Engineer: The residue that stands out at this site is an acidic one: a glutamate on a target helix, with side chains from the binder's third loop gathered around it. The target is the anaerobic benzoate catabolism transcriptional regulator from Blastochloris viridis, possibly only one domain of it, and the binder is a nanobody. Both are numbered straight along the chains given here.

Target sequence: MPRLSRDPQDIEVGRRIRARRLELGLSLNALAVQLELTFQQVQKYESGANRVAASRLMRIAEALHVPPSFFFPPTQESLDTNFEFLTSARALLLARAFAQIRCENTQAAIVSLVEQIAKAQADAERSN

Starting nanobody: EVQLQASGGGLVQPGGSLRLSCAASGIIGRLNVTSWYRQAPGKQREVVATITRAGRIGYQDSVEGRFTISRDMAKNTVYLQMNSLKPEDTAVYFCNAKSYSPPIKSYWGQGTQVTVSS

Computed backbone of the complex, before any changes:
Amino acid sequence: MPRLSRDPQDIEVGRRIRARRLELGLSLNALAVQLELTFQQVQKYESGANRVAASRLMRIAEALHVPPSFFFPPTQESLDTNFEFLTSARALLLARAFAQIRCENTQAAIVSLVEQIAKAQADAERSN
Amino acid sequence: EVQLQASGGGLVQPGGSLRLSCAASGIIGRLNVTSWYRQAPGKQREVVATITRAGRIGYQDSVEGRFTISRDMAKNTVYLQMNSLKPEDTAVYFCNAKSYSPPIKSYWGQGTQVTVSS
């Protein structure tokens, strides 16, 4: 049976797990005990053969004394794509102000208003 | 909340023995993993021995055969018996306990100094 294709991100996560484990002087079995996992499960994570679920990656980060971000080095492309709106000072100020609103009906009204403004702006741009 | 206090350190000659104790203020049996760590001057903190809730045990290669981790559930205490001590075992020893129930939490005790010198 041909070997299944591995996601490059899973391979990189596994590589970083192994590198940090070796830096700390841990055997595979020692790390597996720390994680309450089998030797084989940890081995497959390190090779990228198995994808690490987010909750398990949090355990691994704790056991290896690294933040979870250690496994996902920032790239310019990652910073530019999924959360670029969070880099705006005005977006952050809006989010802060919104977080202080306690009334759920008011929260819903604000979200609806902003969505309608964004839709109207997008529709105007298409008519040009 | 769990509070941990390590004790039992001291000055010992090479080849000597010490027994470290880690007393918990909380139910240590509810924690997934309890470990002994050590940190020598200028070095990173490293795990030395680990015991899981189910009683599975793991050691760092450099201490296996010389150190023994154990625990007394009735006393909420984890022990590290350290035999055949070497100068390279000199460090501050800490106990750590982890809970893997969300949110994942780690609890650290204050350390106890172990010094091995002739």

Analyst: That glutamate is Glu62. In the starting model, the binder's Lys98, Ile104 and Ser106, all in CDR3, rest against it. Tyr100, also in CDR3, reaches the target's Gln34 and Arg59, while CDR1 and CDR2 cover the stretch from Val33 to Leu37. The structures and the binding effects are all computed, not measured, and may be wrong.

Engineer: Start in CDR2, with asparagine in place of Thr52. Is this candidate predicted to improve on the parent sequence?

Analyst: Yes, a predicted improvement, so it becomes the parent sequence. Thr52 lay against the target's Val33 and Glu36. Asn52 keeps both contacts and adds a side-chain hydrogen bond to the backbone of Val33. Nearby, the backbone of the binder's Ile57 gains a hydrogen bond to Asn29, while the binder's Val33 loses its contact with Glu36 and Tyr100 loses Leu35. The likely benefit is asparagine's polar amide, which finds a partner here that threonine did not.

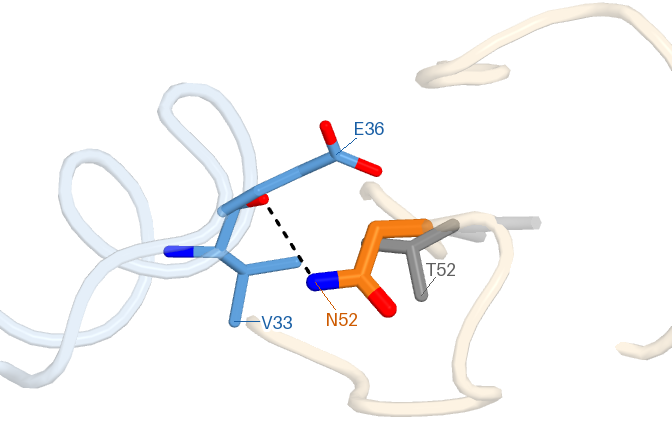
Asparagine in place of Thr52, with the old side chain in gray, the new one in orange and the target's Val33 and Glu36 in blue. Dashes in these pictures mark polar contacts in a single prediction; the text goes by what most predictions agree on, which may be fewer bonds.

Engineer: Now CDR3, with glutamate in place of Tyr100. Does that leave predicted binding unchanged?

Analyst: No, predicted binding goes down, and by a lot. The parent sequence stands. Tyr100 hydrogen-bonds through its side chain to the backbone of Gln34 and lies against Arg59. With Glu100 the model finds no reliable placement, so there are no new contacts to read. Losing the aromatic ring is a plausible cause.

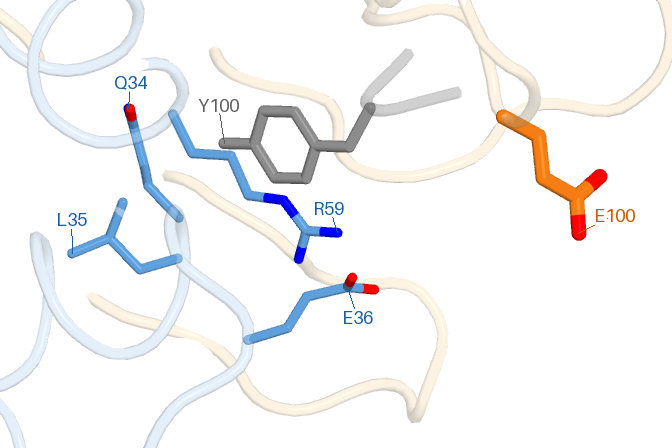
Glutamate in place of Tyr100, laid onto the earlier design's pose, with the target's Gln34, Leu35, Glu36 and Arg59.

Engineer: Next, three edits together: glycine in place of Ser35 in CDR1, and in CDR2 tyrosine in place of Arg56 and arginine in place of Gly58. Up, down or flat?

Analyst: Down, by a large predicted margin, and none of the three is kept. Ser35 hydrogen-bonds to Gln34, Arg56 hydrogen-bonds to the backbone of Leu37, and Gly58 makes only light contact with Asn29, Ala30 and Val33. The variant has no dependable pose. Glycine has no side chain to replace serine's hydrogen bond, which may contribute, but the blame cannot be divided among the edits.

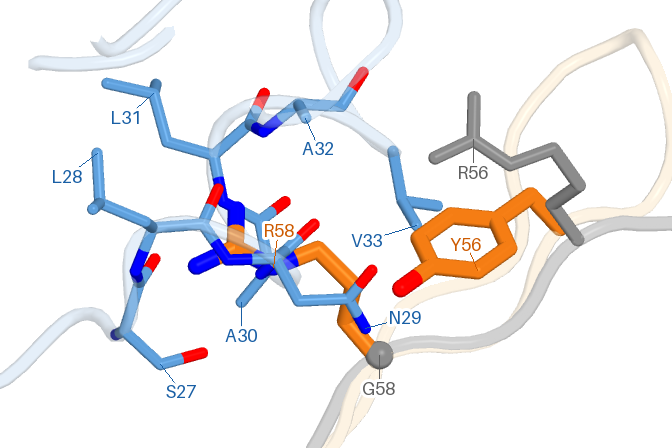
Tyrosine in place of Arg56 and arginine in place of Gly58, laid onto the earlier design's pose, near the target's Asn29, Ala30 and Val33.

Engineer: Another triple: serine in place of Asn52, threonine in place of Ile57 and phenylalanine in place of Tyr100. Is it predicted to beat the parent sequence?

Analyst: No, it is predicted to be a step backward, and the parent sequence is unchanged. Ser52 only grazes Val33 and Glu36, without asparagine's hydrogen bond. Thr57 keeps the backbone hydrogen bond to Asn29. Phe100 stays against Arg59 and adds Leu35 and Glu36, but gives up the hydrogen bond to Gln34's backbone. Gln60 and Asp61 gain hydrogen bonds to Leu24 and Gly25, while Ile104 loses Glu62. The two lost side-chain hydrogen bonds may explain the drop, though the edits are not separated.

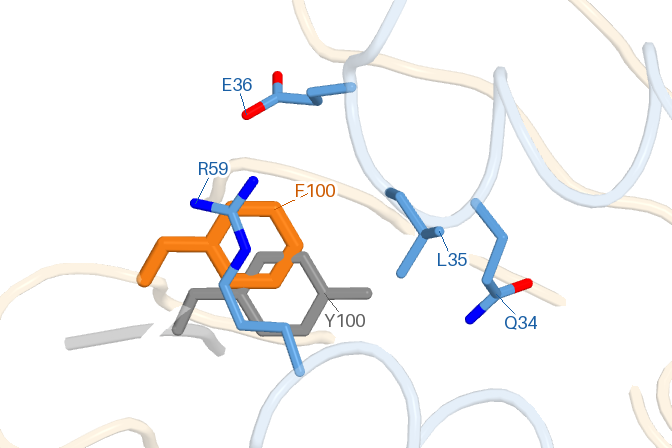
Phenylalanine in place of Tyr100, with the target's Gln34, Leu35, Glu36 and Arg59.

Engineer: Take threonine in place of Ile57 alone. Does predicted binding stay unchanged?

Analyst: Yes, about unchanged, and the edit is not carried forward. Residue 57, in CDR2, holds Asn29 through a backbone hydrogen bond with either side chain. Ser35 loses its hydrogen bond to Gln34, at no clear predicted cost. Since the backbone makes the contact at 57, this modest side-chain change may matter little.

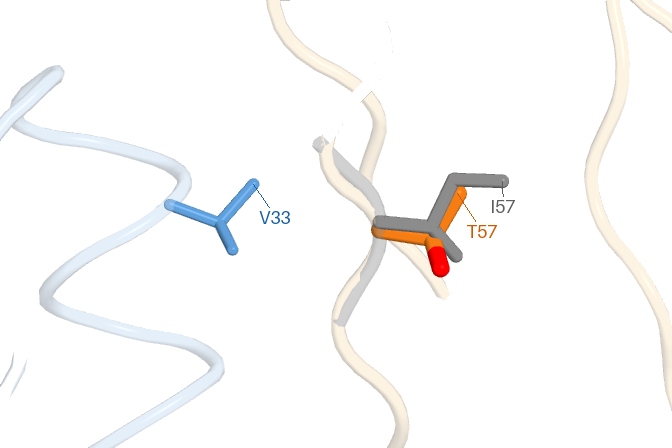
Threonine in place of Ile57, with the target's Val33.

Engineer: Back to CDR3, with isoleucine in place of Tyr100. Up, down or flat?

Analyst: Down, and far down, in the prediction. Tyr100 remains in the parent sequence, with its hydrogen bond to Gln34's backbone and its contact with Arg59. Ile100 gives no trustworthy pose. It is greasy but has neither an aromatic ring nor a hydrogen-bonding group, so greasiness alone seems not to be enough here.

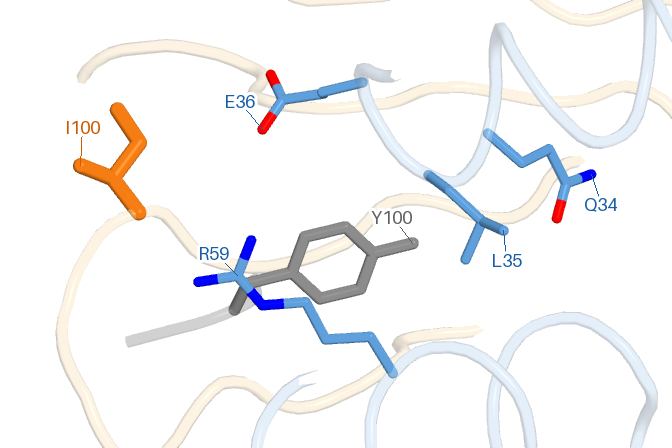
Isoleucine in place of Tyr100, laid onto the earlier design's pose, with the target's Gln34, Leu35, Glu36 and Arg59.

Engineer: The next candidate combines threonine in place of Ile57, asparagine in place of Ser99 and tryptophan in place of Tyr100. Is it predicted to be an improvement?

Analyst: Yes, an improvement by prediction, and all three edits enter the parent sequence. Trp100 keeps the hydrogen bond to Gln34's backbone and the contact with Arg59, and extends onto Glu62 and Ala63. Thr57 keeps its backbone bond to Asn29. Residue 99, in CDR3, has no lasting target contact before or after. Tryptophan's larger aromatic surface is a reasonable explanation, but the gain belongs to the set, since Asn99 is not tested alone.

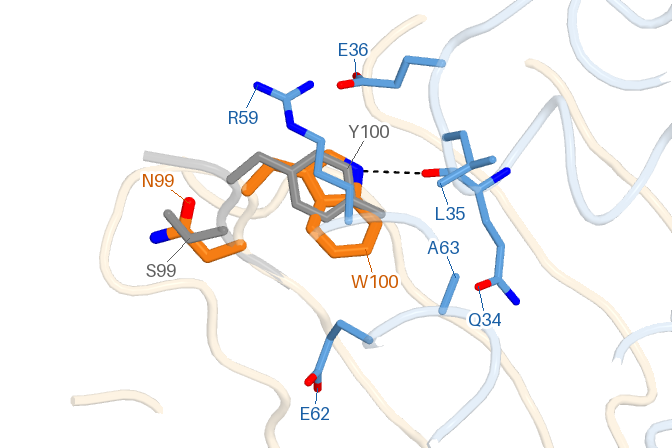
Tryptophan in place of Tyr100 and asparagine in place of Ser99, with the target's Gln34, Arg59, Glu62 and Ala63.

Engineer: In CDR2, serine in place of Ala54. Does this leave predicted binding where it was?

Analyst: Yes, roughly where it was, and Ala54 stays. Neither side chain holds a lasting contact with the target, which fits the flat result.

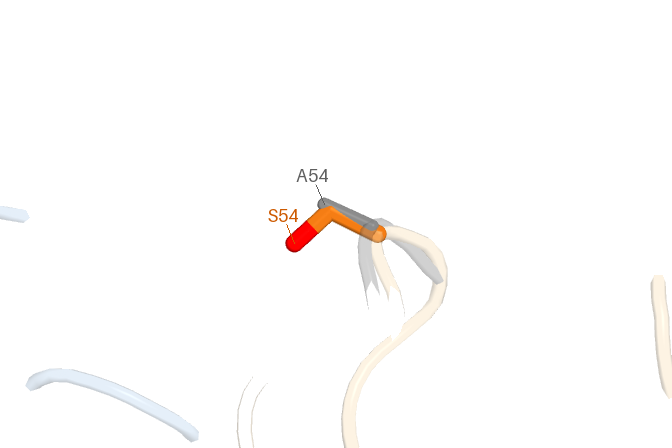
Serine in place of Ala54, with no target residue close enough to be drawn.

Engineer: Now leucine in place of Ser35, valine in place of Gly58 and tryptophan in place of Tyr59, the last two in CDR2. Up, down or flat?

Analyst: Down, with a large predicted loss, so the parent sequence is kept. Leu35 lies against Gln34 but loses serine's hydrogen bond. Val58 presses on Asn29, Ala30 and Val33, where glycine touched them lightly. Trp59 loses tyrosine's light contact with Ser27 and Ala30. Around them, Thr50 comes away from Ala30 and Val33, and Thr57 drops its bond to Asn29. The added bulk may be pushing neighbours out of place, but which edit does so is not resolved.

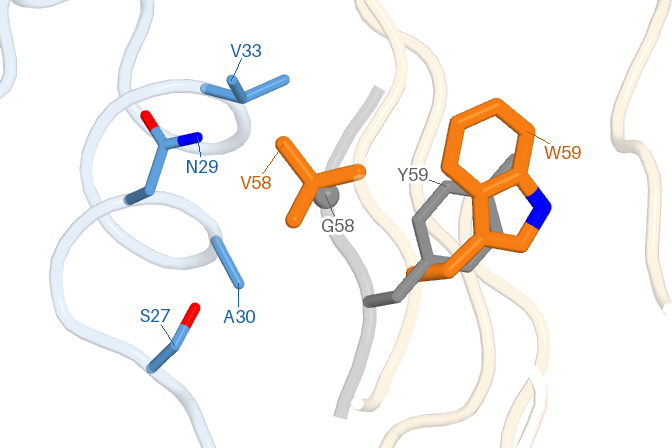
Valine in place of Gly58 and tryptophan in place of Tyr59, with the target's Ser27, Asn29, Ala30 and Val33.

Engineer: Try phenylalanine in place of Tyr59 by itself. Is it predicted to be better than the parent sequence?

Analyst: No, roughly equal, and Tyr59 is retained. Tyrosine has only slight contact with Ser27 and Ala30; with phenylalanine, the backbone at 59 hydrogen-bonds to Ser27. Tyrosine's hydroxyl makes no target hydrogen bond in the model, so losing it is plausibly harmless.

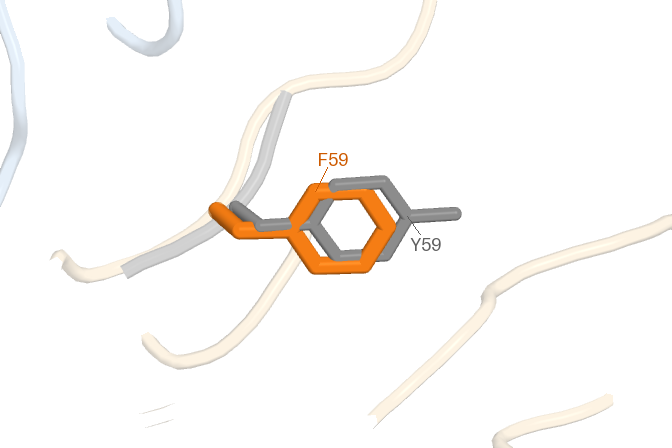
Phenylalanine in place of Tyr59, with no target residue close enough to be drawn.

Engineer: Return to position 52, with lysine in place of Asn52. Does predicted binding hold steady?

Analyst: No, it goes down severely in the prediction, and Asn52 stays. Asparagine's side chain hydrogen-bonds to the backbone of Val33 and rests against that residue. Lys52 yields no confident placement. A longer, charged side chain may suit this spot poorly, even with the acidic Glu36 nearby.

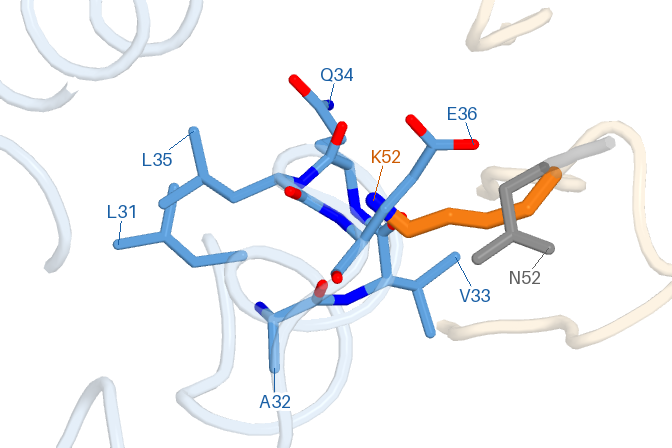
Lysine in place of Asn52, laid onto the earlier design's pose, with the target's Val33, Gln34 and Glu36.

Engineer: Two edits in CDR3: aspartate in place of Pro103 and lysine in place of Ser106. Up, down or flat?

Analyst: Up, in the prediction, and both edits join the parent sequence. Ser106 hydrogen-bonds to Glu62 and lies against it; Lys106 keeps the contact and forms a salt bridge. Residue 103 has no lasting target contact either way. Gln60 gains a hydrogen bond to Leu24's backbone and contacts with Gly25 and Leu26, while Thr50 loses Ala30 and Trp108 loses His65. Opposite charges at 106 and Glu62 are the likeliest source, though Asp103's share is unknown.

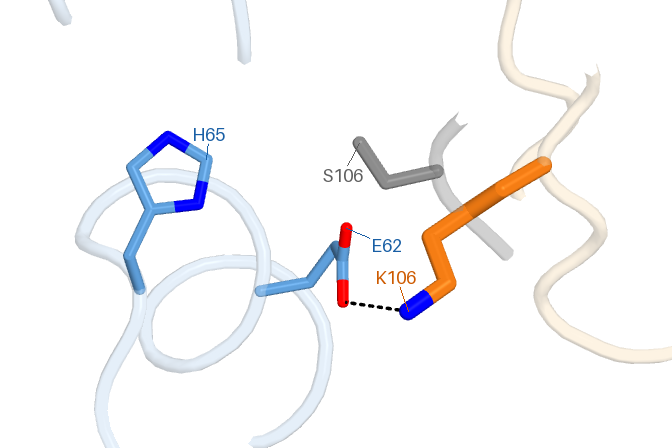
Lysine in place of Ser106, with the target's Glu62 and His65.

Engineer: In CDR2, lysine in place of Arg53 with tyrosine in place of Thr57. Is the pair predicted to help?

Analyst: No, it is predicted to be a step backward, and neither edit is kept. Lys53 brushes Glu36 much as arginine did, and Tyr57 keeps the backbone hydrogen bond to Asn29. The one recorded loss is Gln60's contact with Leu26. That hardly explains the decline, and the two edits cannot be told apart.

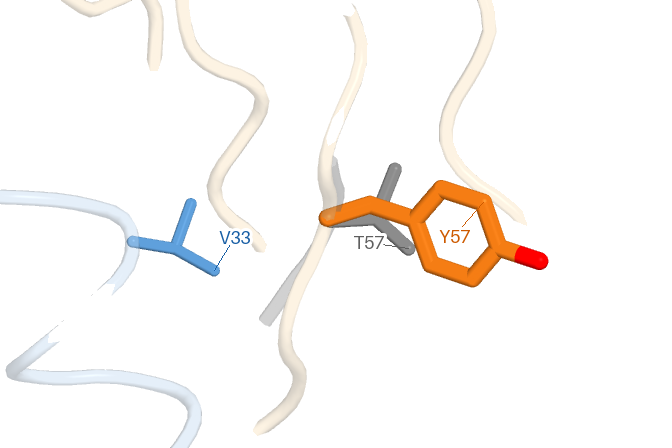
Tyrosine in place of Thr57, with the target's Val33.

Engineer: Position 52 again, with aspartate in place of Asn52. Does that leave predicted binding unchanged?

Analyst: No, predicted binding falls steeply, and asparagine stays. Its hydrogen bond to Val33's backbone and its contacts with Val33 and Glu36 have no reliable counterpart, because the variant's pose is not dependable. Aspartate is close to asparagine in size, so its negative charge, near the target's own Glu36, is the likelier problem.

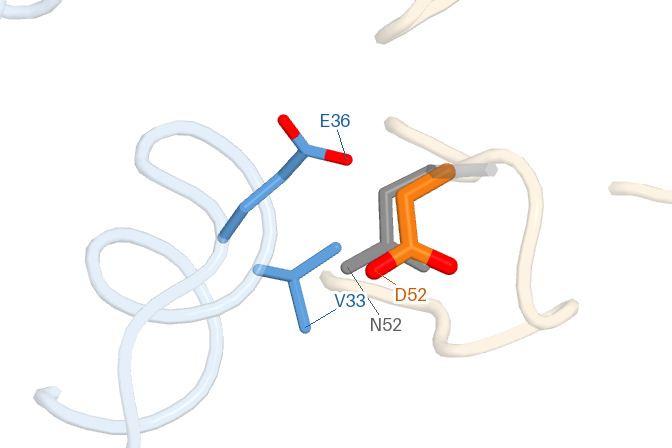
Aspartate in place of Asn52, laid onto the earlier design's pose, with the target's Val33 and Glu36.

Engineer: A triple: serine in place of Asn52, isoleucine in place of Thr57 and serine in place of Lys106. Up, down or flat?

Analyst: Down, by prediction, and the parent sequence is unaltered. Ser52 again only skims Val33 and Glu36. Ile57 keeps the backbone bond to Asn29. Ser106 hydrogen-bonds to Glu62, but the salt bridge is gone. Ser35, Gln44 and Thr50 pick up contacts with Gln34, Arg20 and Ala30, while Gln60 loses Leu24, Gly25 and Leu26. Weaker polar contacts at 52 and 106 may both contribute; their shares are unknown.

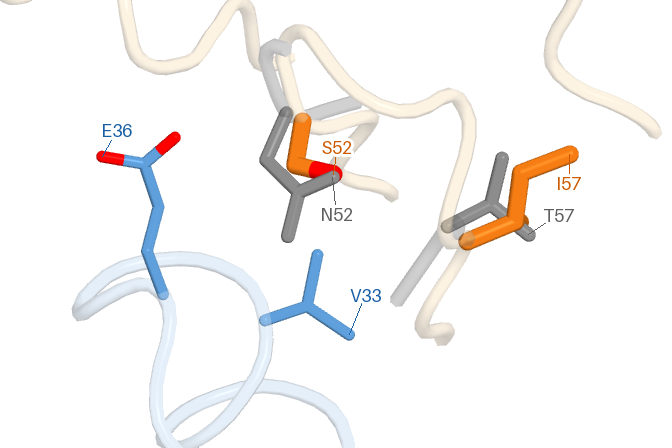
Serine in place of Asn52 and isoleucine in place of Thr57, with the target's Val33 and Glu36.

Engineer: In CDR3, phenylalanine in place of Lys98. Is this predicted to improve on the parent sequence?

Analyst: No, a predicted step backward, so Lys98 remains. Lysine lies against Glu62; Phe98 does too, and adds Ala63. Ser35, Val47 and Thr50 gain contacts, but Gln60 loses Leu24 and Leu26, and Asp61 loses its backbone bond to Gly25. Giving up a positive charge beside Glu62 is a plausible reason.

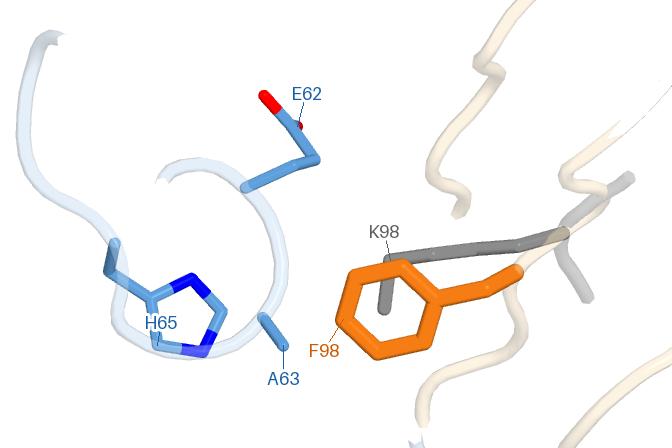
Phenylalanine in place of Lys98, with the target's Glu62, Ala63 and His65.

Engineer: Now serine in place of Asn52 together with tyrosine in place of Trp100. Does predicted binding stay level?

Analyst: No, it goes down in the prediction, and both parent residues stay. Ser52 loses the hydrogen bond to Val33's backbone and keeps only faint contact. Tyr100 retains the hydrogen bond to Gln34's backbone and the contact with Arg59, but not Glu62. Ile104 also loses Met58. Both replacements are smaller and cover less of the target, which may explain the loss jointly.

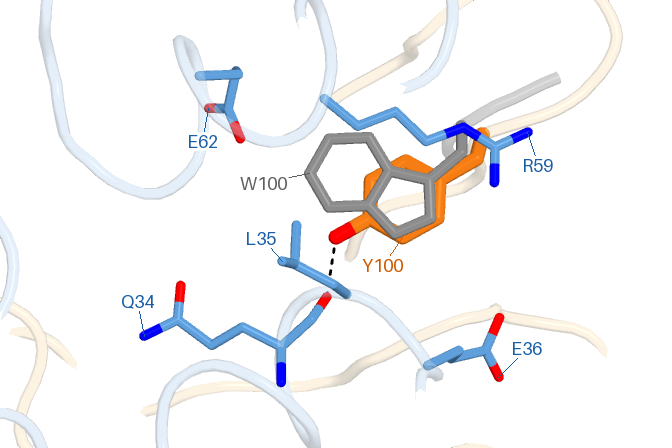
Tyrosine in place of Trp100, with the target's Gln34, Arg59 and Glu62.

Engineer: And tryptophan in place of Gly58, in CDR2: up, down or flat?

Analyst: Down, by a large predicted margin, and glycine is kept. Trp58 rests firmly against Ala30 and Val33, where glycine touched lightly. Yet Tyr37 loses His65, Val47 loses Leu26 and Thr50 loses Gln34. The bulky ring probably gains its own contact at its neighbours' expense.

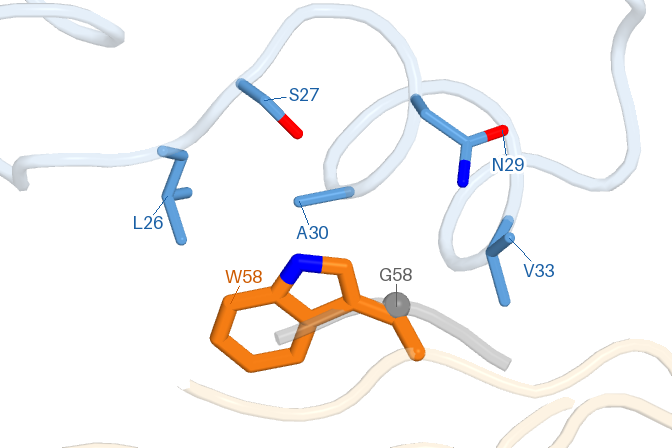
Tryptophan in place of Gly58, with the target's Leu26, Ser27, Asn29, Ala30 and Val33.

Engineer: Which design is the overall best?

Analyst: The parent sequence carrying Asn52, Thr57, Asn99, Trp100, Asp103 and Lys106. It is predicted to bind far better than the start, with a confident modelled interface.

Final sequence: EVQLQASGGGLVQPGGSLRLSCAASGIIGRLNVTSWYRQAPGKQREVVATINRAGRTGYQDSVEGRFTISRDMAKNTVYLQMNSLKPEDTAVYFCNAKNWSPDIKKYWGQGTQVTVSS

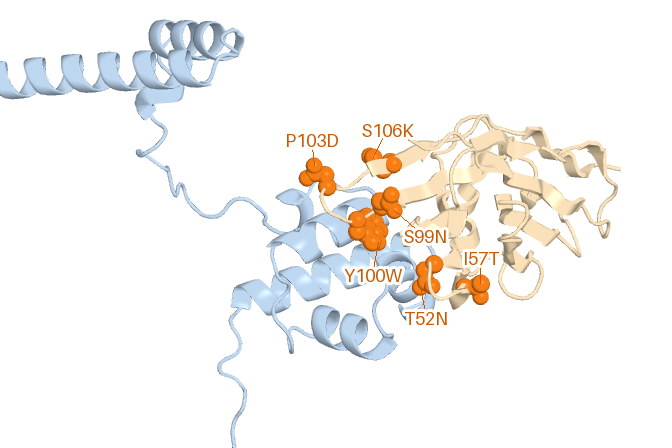
The whole final complex, with the target in pale blue, the binder in pale orange and the side chains that differ from the start as orange spheres.

Engineer: So what does this target want from a binder?

Analyst: The predictions favor three anchor points. At position 52 they favor asparagine, a neutral side chain that hydrogen-bonds to the backbone of Val33. Lysine and aspartate each fail badly alone; serine appears only in losing combinations, so its own cost is uncertain.

At position 100 they favor a large aromatic side chain that can also hydrogen-bond to Gln34's backbone while covering Arg59. Tryptophan looks better than tyrosine, though it is never compared alone. Glutamate and isoleucine are the ones to avoid.

Around Glu62 they favor positive charge. Lys98 does better than phenylalanine, and Lys106 adds a salt bridge, with the caution that it arrives alongside Asp103.

Engineer: And the quieter positions?

Analyst: Keep glycine at 58: tryptophan alone is heavily penalized, and arginine and valine appear only in combinations that fail. Position 57 accepts isoleucine or threonine, holding Asn29 through its backbone; tyrosine there is doubtful, having been tried only alongside Lys53. Serine at 54 and phenylalanine at 59 change little, so the predictions offer no reason to spend effort there.